Side-chain swaps in a minibinder against a MarR family regulator

The target is a MarR family winged helix-turn-helix transcriptional regulator from Pseudomonas.

Target sequence: MSNLNLSEATTTPLWLINKLGEGLRQRTLADHMGLEGQSLVRLLDQLENAGLVVRRDDPSDRRAKALYLTDAGRKLAEQAELVVRKIRARLLDDVPAEHLAIIDGVFDKIITAASD

Starting binder sequence: MSKDEFKQLLKLLEALLKRVDKLGEKGGDASPGERFFLRFIFKELAEIAKAIAALAKNEDFSEEDIDKLKDYAKILKDIVREQRRDRKDDKDD

The predicted pose of the binder on its target:
């Protein structure tokens, strides 16, 4: 039973900032969410006004914004992780362990090839 | 990596994409909160599948495209590793 007014629009960015790491660039978040820049700016305004996210200038590039969670935002991201864990299990529990290992190994190869 | 390994991987990714799509259908079992993850993972899996197909065709990638693929791969690897860890913990209980 949910005791919070969490929406998909609120849950996704909080979970992603927590997962990818605080200090995440705004552009990177937009890419992972599949959002245009202006749509993400409006969402981040709402989250900042709600006391869940803080935006800070990058000292090396004042045009870049880095994203941080407040304590309240971090708590909501952790609650979202519990939901993610359950749906992840529904998605992957039927996948044989050997197939998961194949997928994991390919990700290693992609990461290695890209490190050139 | 051999052509057969690429084909097997693409079949696995396509099967996962179909399952993600079915789980995320309106009127399906997924809650609204769960649908955000399914839409996210669908995008990530689709991007990886496209990259693998391009690699099989020896297509060039820009440095920006390579960086994005590394991010997608790291996220998906973490998700897969967390599932493998949880599966192991459940068996130990």

Every structure and every verdict on binding here is computed, not measured.

1. What happens when the starting binder takes three swaps: leucine 12 to phenylalanine, phenylalanine 40 to leucine and leucine 76 to phenylalanine? Result: Predicted affinity falls sharply, so the starting binder remains the parent sequence, on which each step builds until a variant outranks it. The original residues, one per helix, meet target His99 and Ile102, Trp15 and Leu16, and Phe107, respectively. The variant cannot be placed reliably on the target, suggesting that shape matters as well as hydrophobicity.

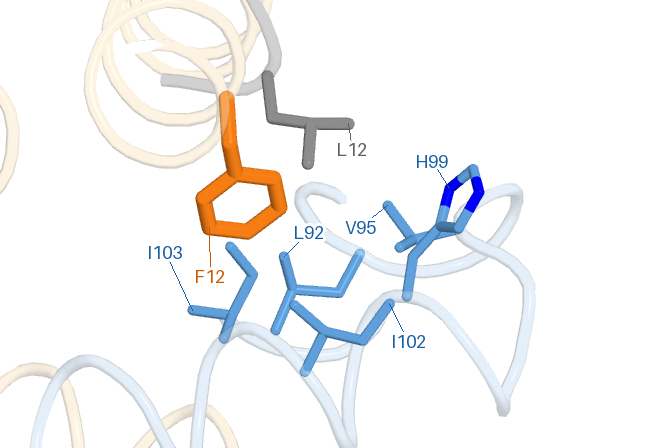
Leucine 12 to phenylalanine near target His99 and Ile102, with the old side chain gray, the new one orange and target residues blue. Throughout, dashed lines are the polar contacts of just the one model drawn; the description keeps to bonds found in a majority of the models.

2. How do glutamine 8 to lysine, leucine 16 to glutamate and glutamate 82 to aspartate fare? Result: Predicted affinity is essentially unchanged, and the parent sequence stays. Binder Lys8 lets go of target Ile102, while binder Glu16 gains a hydrogen bond to target His99. The shorter binder Asp82 keeps the salt bridge to target Lys19 but not Arg88. Gains and losses may cancel.

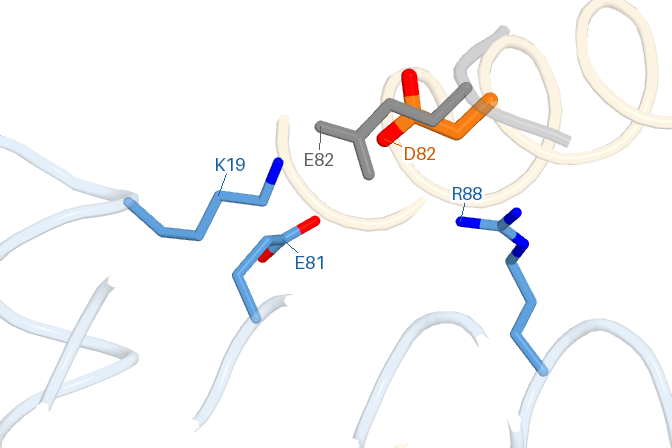
Glutamate 82 to aspartate, with target Lys19, Glu81 and Arg88.

3. What follows from phenylalanine 36 to tyrosine, phenylalanine 37 to isoleucine and arginine 84 to glutamate? Result: The design ranks lower. In the parent sequence, both helix 2 rings lie against target Trp15 and Val84, and the arginine pairs with target Asp104. Glutamate cannot form that pair, but the new arrangement is too uncertain to assign blame.

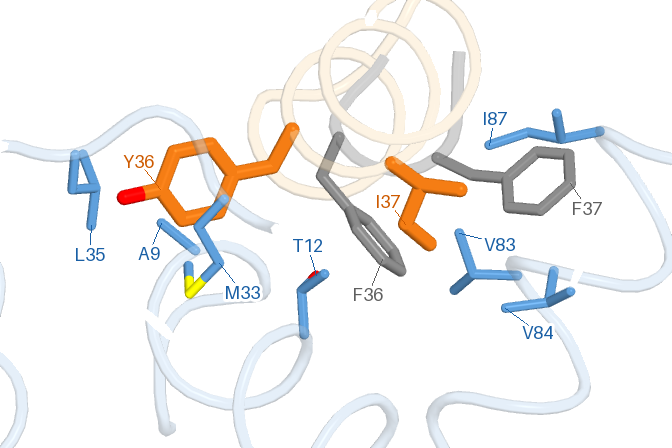
Phenylalanine 36 to tyrosine and phenylalanine 37 to isoleucine, with target Thr12, Val84 and Ile87.

4. What about phenylalanine 37 to tyrosine, glutamate 44 to phenylalanine and isoleucine 52 to tryptophan, all in helix 2? Result: Predicted affinity decreases. No dependable complex emerges. Possible costs include a hydroxyl beside hydrophobic target Val84 and Ile87, loss of the glutamate's hydrogen bond to target His32, and tryptophan crowding target Ile110.

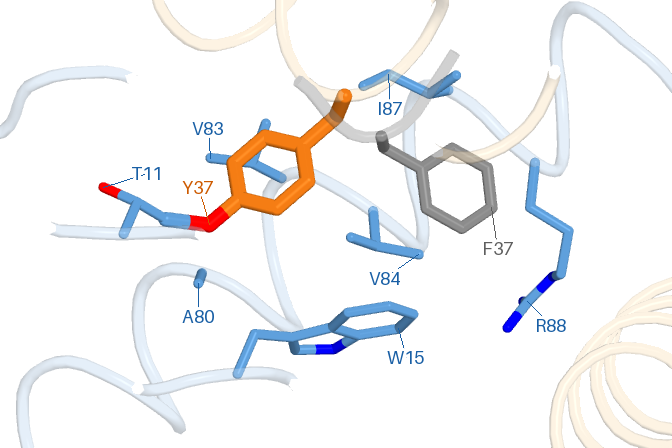
Phenylalanine 37 to tyrosine, with target Trp15, Val84 and Ile87.

5. How does the binder respond to glutamate 34 to leucine, arginine 39 to asparagine and isoleucine 48 to tyrosine? Result: It is expected to be a weaker binder. The first two swaps remove charges paired with target Arg90 and Glu8, and the third adds bulk where isoleucine meets target Phe107. The new contacts remain unresolved.

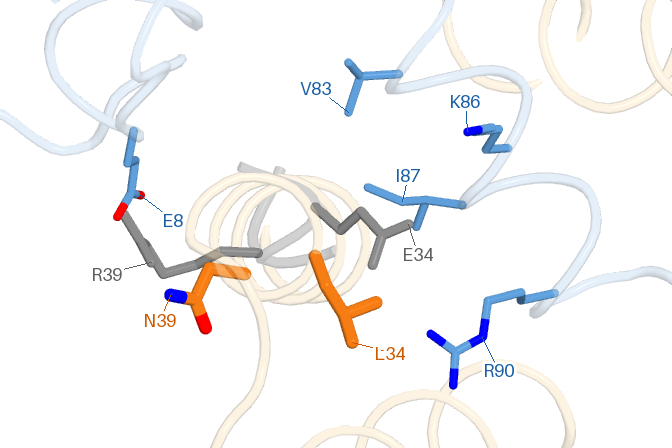
Glutamate 34 to leucine and arginine 39 to asparagine, with target Glu8, Ile87 and Arg90.

6. What comes of leucine 38 to methionine, isoleucine 52 to leucine and lysine 77 to glutamate? Result: Predicted affinity falls steeply. The first two swaps keep hydrophobic groups at sites facing target Ile87 and Ile110. The third reverses a helix 3 charge paired with target Asp108, so repulsion is plausible, though no reliable structure confirms it.

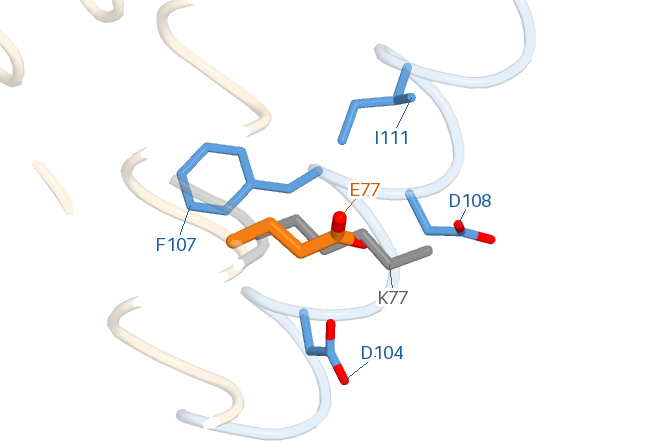
Lysine 77 to glutamate, with target Asp104, Phe107 and Asp108.

7. Where do leucine 23 to arginine, arginine 39 to phenylalanine and leucine 69 to phenylalanine leave the design? Result: It ranks lower. Binder Leu23 rests against target Arg90 and Leu91, whereas its replacement only grazes the former, perhaps because like charges repel. Binder Phe39 forfeits the salt bridge to target Glu8, and binder Phe69 makes less contact with target Ile110 than leucine does.

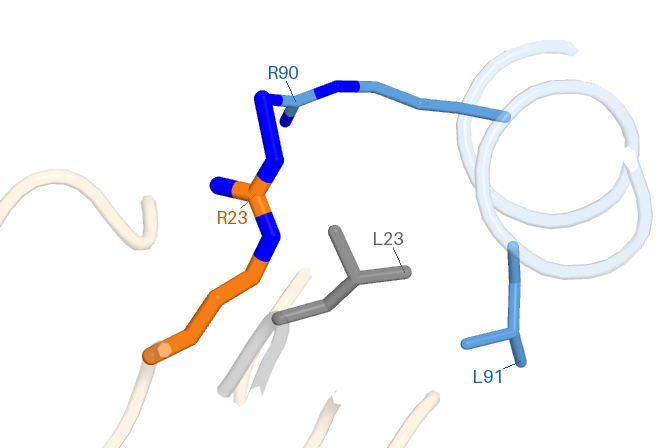
Leucine 23 to arginine, with target Arg90 and Leu91.

8. What is the effect of alanine 30 to phenylalanine, phenylalanine 40 to tyrosine and valine 80 to histidine? Result: The combination is computed to be strongly unfavorable. Binder position 30 lies in a loop skimming target Arg90, while 40 faces target Trp15 and Leu16, and 80 faces target Leu100. Polar groups may suit those hydrophobic sites poorly, but the variant's placement is uncertain.

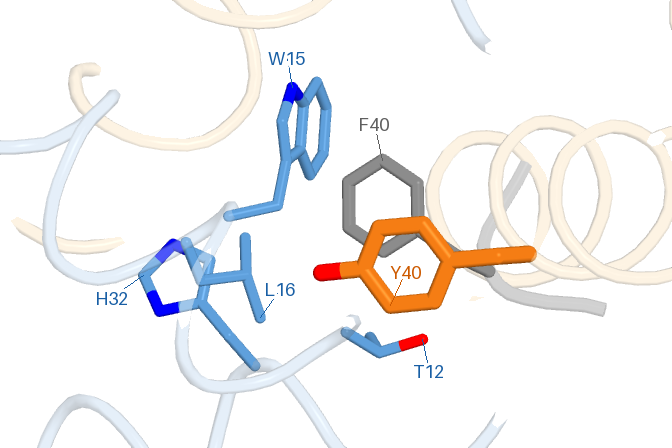
Phenylalanine 40 to tyrosine, with target Trp15, Leu16 and His32.

9. How do arginine 19 to tyrosine, phenylalanine 36 to serine and glutamate 82 to threonine perform? Result: Predicted affinity decreases greatly. The swaps remove, in order, a charge paired with target Asp94, a ring against target Trp15 and a charge paired with target Lys19 and Arg88. No trustworthy structure shows which loss matters.

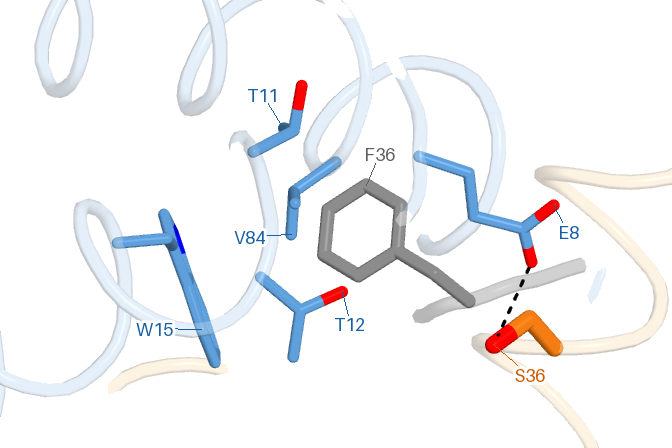
Phenylalanine 36 to serine, with target Glu8, Thr12 and Trp15.

10. What happens with arginine 19 to serine, leucine 23 to aspartate and arginine 84 to glutamate? Result: Predicted affinity falls. The two helix 1 swaps give up most of their contact with target Leu91, along with the salt bridge to target Asp94. Binder Glu84 still touches target Leu100 but cannot pair with target Asp104. Both hydrophobic and electrostatic losses probably contribute.

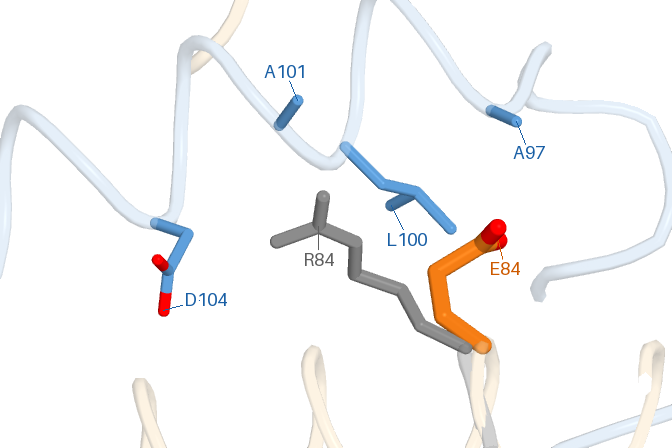
Arginine 84 to glutamate, with target Ala97, Leu100 and Asp104.

11. What do aspartate 29 to tryptophan, lysine 77 to tyrosine and aspartate 86 to lysine bring? Result: The design ranks far lower. The original residues form salt bridges: the first with target Arg90, the second with target Asp108, the third with target Arg85 and Arg88. Lost charge matching is a likely cause, although the new complex is poorly defined.

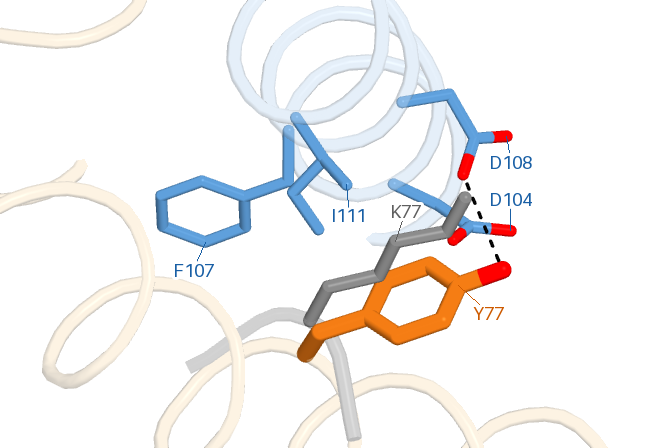
Lysine 77 to tyrosine, with target Phe107, Asp108 and Ile111.

12. How about glutamate 5 to alanine, arginine 19 to lysine and phenylalanine 40 to tyrosine? Result: This is expected to be a much weaker binder. Its contacts cannot be established. Binder Glu5 only brushes target Lys109 beforehand, and lysine keeps the charge that pairs with target Asp94. Suspicion falls on binder Tyr40, shared with step 8, but neither step isolates it.

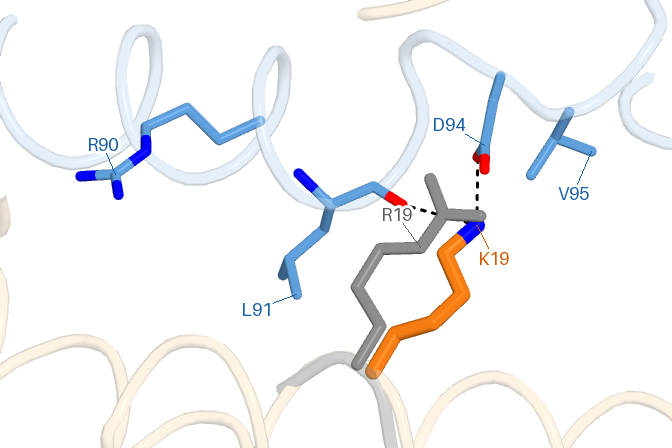
Arginine 19 to lysine, with target Arg90, Leu91 and Asp94.

13. What follows from arginine 19 to asparagine, phenylalanine 37 to isoleucine and arginine 87 to serine? Result: Predicted affinity falls sharply. In the parent sequence, the arginines hydrogen-bond to the target backbone between Leu91 and Val95, and the ring nestles among target Trp15, Val84, Ile87 and Arg88. Shorter side chains may not reach, though the model settles on no clear arrangement.

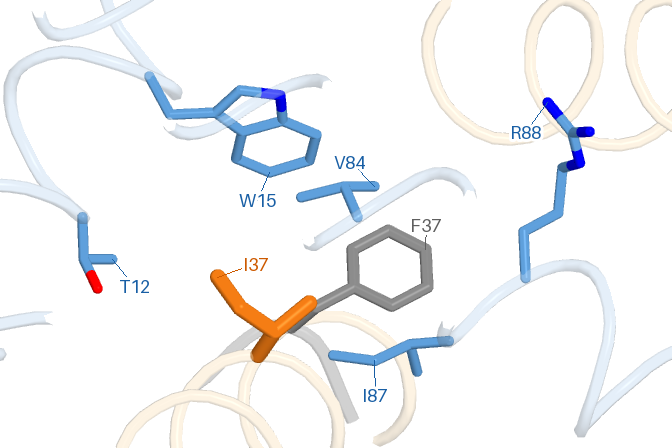
Phenylalanine 37 to isoleucine, with target Trp15, Val84 and Ile87.

14. How do glycine 33 to alanine, phenylalanine 36 to asparagine and lysine 68 to methionine fare? Result: Predicted affinity rises sharply, and all three swaps enter the parent sequence. Binder Asn36 gives up the ring's contacts and hydrogen-bonds to the backbone of target Glu8. Binder Ala33 lightly touches that same target stretch and may steady helix 2, since alanine favors helices more than glycine does. Binder Met68 lies against target Asp31 and His32, where lysine makes little contact. No single swap can take the credit.

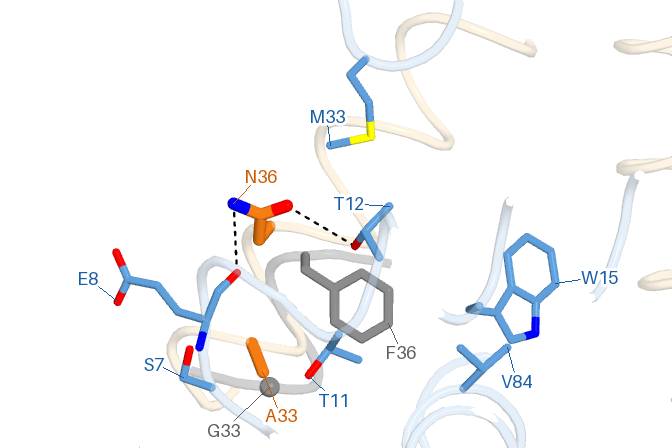
Phenylalanine 36 to asparagine and glycine 33 to alanine, with target Ser7, Glu8 and Thr11.

15. What comes of alanine 15 to glutamate, isoleucine 48 to alanine and lysine 77 to arginine? Result: Predicted affinity increases, making this the parent sequence. Binder Arg77 keeps lysine's contacts with target Phe107 and Asp108 and also reaches target Asp104 and Ile111. Binder Glu15 has no lasting target partner, and binder Ala48 largely withdraws from target Phe107, which binder Leu9 now touches. Arginine's reach, this repacking or both may explain the gain.

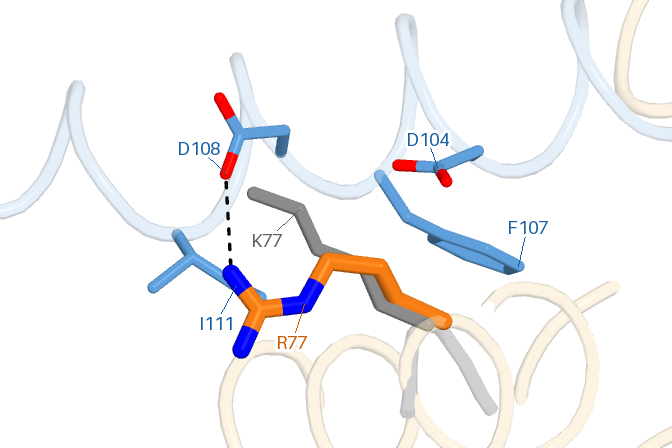
Lysine 77 to arginine, with target Asp104, Phe107, Asp108 and Ile111.

16. What is the effect of leucine 38 to alanine, glutamine 83 to aspartate and arginine 84 to leucine? Result: The set is computed to be strongly unfavorable. Binder Ala38 no longer reaches target Ile87. Binder Asp83 loses the hydrogen bonds to target Arg88 and Asp93, and binder Leu84 loses the salt bridge to target Asp104. Both still touch the target, suggesting that contact alone does not replace polar pairing.

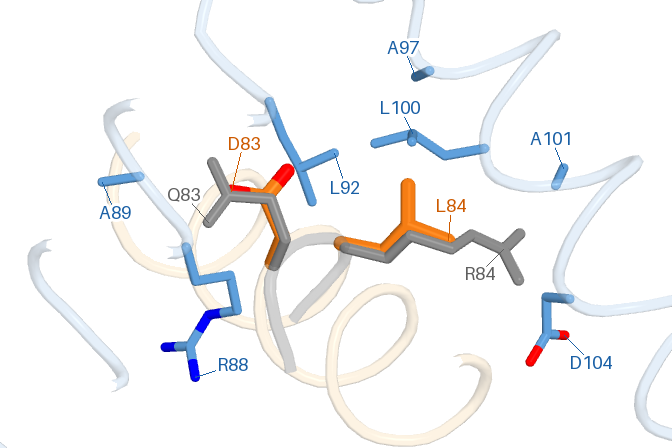
Glutamine 83 to aspartate and arginine 84 to leucine, with target Arg88, Leu100 and Asp104.

17. Where do glutamate 5 to aspartate, leucine 38 to isoleucine and arginine 87 to glutamate leave the design? Result: It ranks about level, and the parent sequence stays. The first two swaps preserve contacts with target Lys109 and Ile87. Binder Glu87 loses arginine's hydrogen bonds to the target backbone and sits near like-charged target Asp93. New salt bridges from binder Glu82 to target Lys19 and Arg88 may compensate.

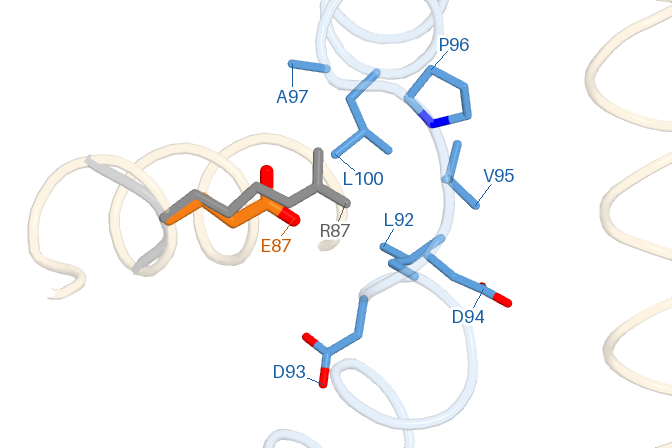
Arginine 87 to glutamate, with target Leu92, Asp93 and Val95.

18. How does the binder respond to arginine 19 to lysine, proline 32 to aspartate and isoleucine 52 to phenylalanine? Result: Predicted affinity decreases. Binder Lys19 still pairs with target Asp94, but binder Asp32 drops proline's contact with target Glu8. Binder Phe52 engages target Phe107 and Ile110 while binder Phe6 and Leu12 lose contacts, so the added ring may displace helix 1.

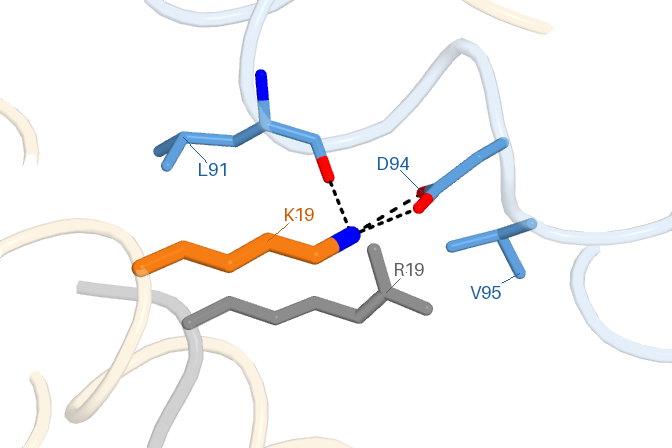
Arginine 19 to lysine, with target Leu91, Asp94 and Val95.

19. What happens with arginine 19 to asparagine, glutamate 44 to alanine and glutamine 83 to histidine? Result: The variant is expected to be a weaker binder. Binder Asn19 loses the salt bridge to target Asp94, and binder Ala44 the hydrogen bond to target His32. Binder His83 still hydrogen-bonds to target Asp93 but not Arg88. These losses probably outweigh the contacts gained.

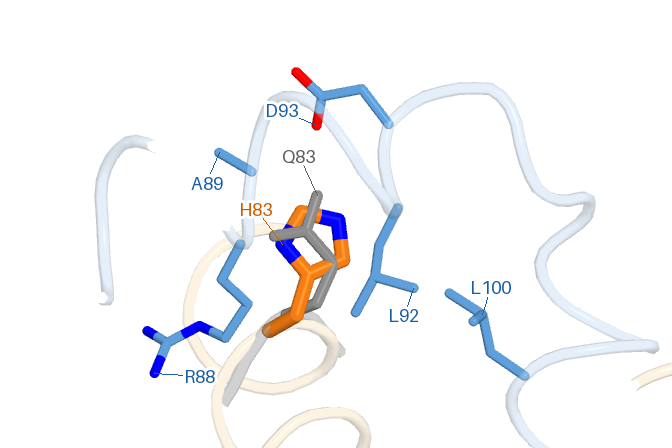
Glutamine 83 to histidine, with target Arg88, Leu92 and Asp93.

The best design comes from step 15 and ranks far higher than the start. It carries glycine 33 to alanine, phenylalanine 36 to asparagine and lysine 68 to methionine, plus alanine 15 to glutamate, isoleucine 48 to alanine and lysine 77 to arginine.

Final binder sequence: MSKDEFKQLLKLLEELLKRVDKLGEKGGDASPAERNFLRFIFKELAEAAKAIAALAKNEDFSEEDIDMLKDYAKILRDIVREQRRDRKDDKDD

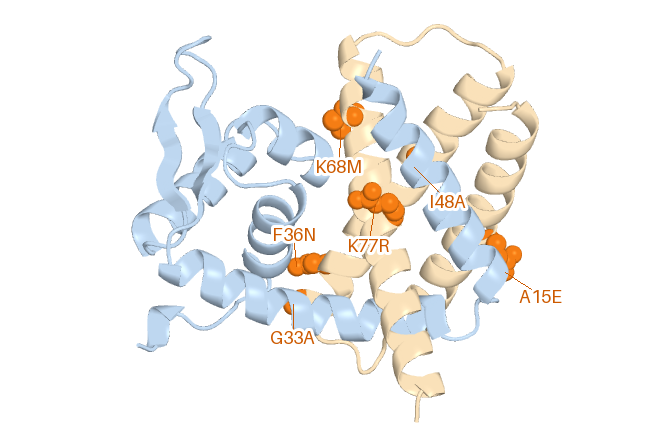
The whole final complex, with the target pale blue, the binder pale orange and side chains that differ from the start as orange spheres.

What does this target want from a binder? Because the swaps come in groups, each preference is an inference. The predictions favor a hydrophobic core: binder Phe37 and Phe40 around target Trp15, binder Leu9 and Leu76 against target Phe107, binder Leu23 on target Leu91, and leucine or isoleucine at binder position 38 against target Ile87.

Around that core, they favor matched polar groups: binder Arg19, Arg77 and Arg84 opposite target Asp94, Asp108 and Asp104, respectively, with hydrogen bonds from binder Gln83 to target Arg88 and Asp93 and from binder Glu44 to target His32. They also favor binder Ala33, Asn36 and Met68 together, and accept a small residue at position 48.

In the binder, the predictions argue against acidic or neutral replacements at 77 and 84, neutral ones at 19, charges at 23, large aromatic rings at 48 and 52, and replacing Phe37 or Phe40, even with tyrosine.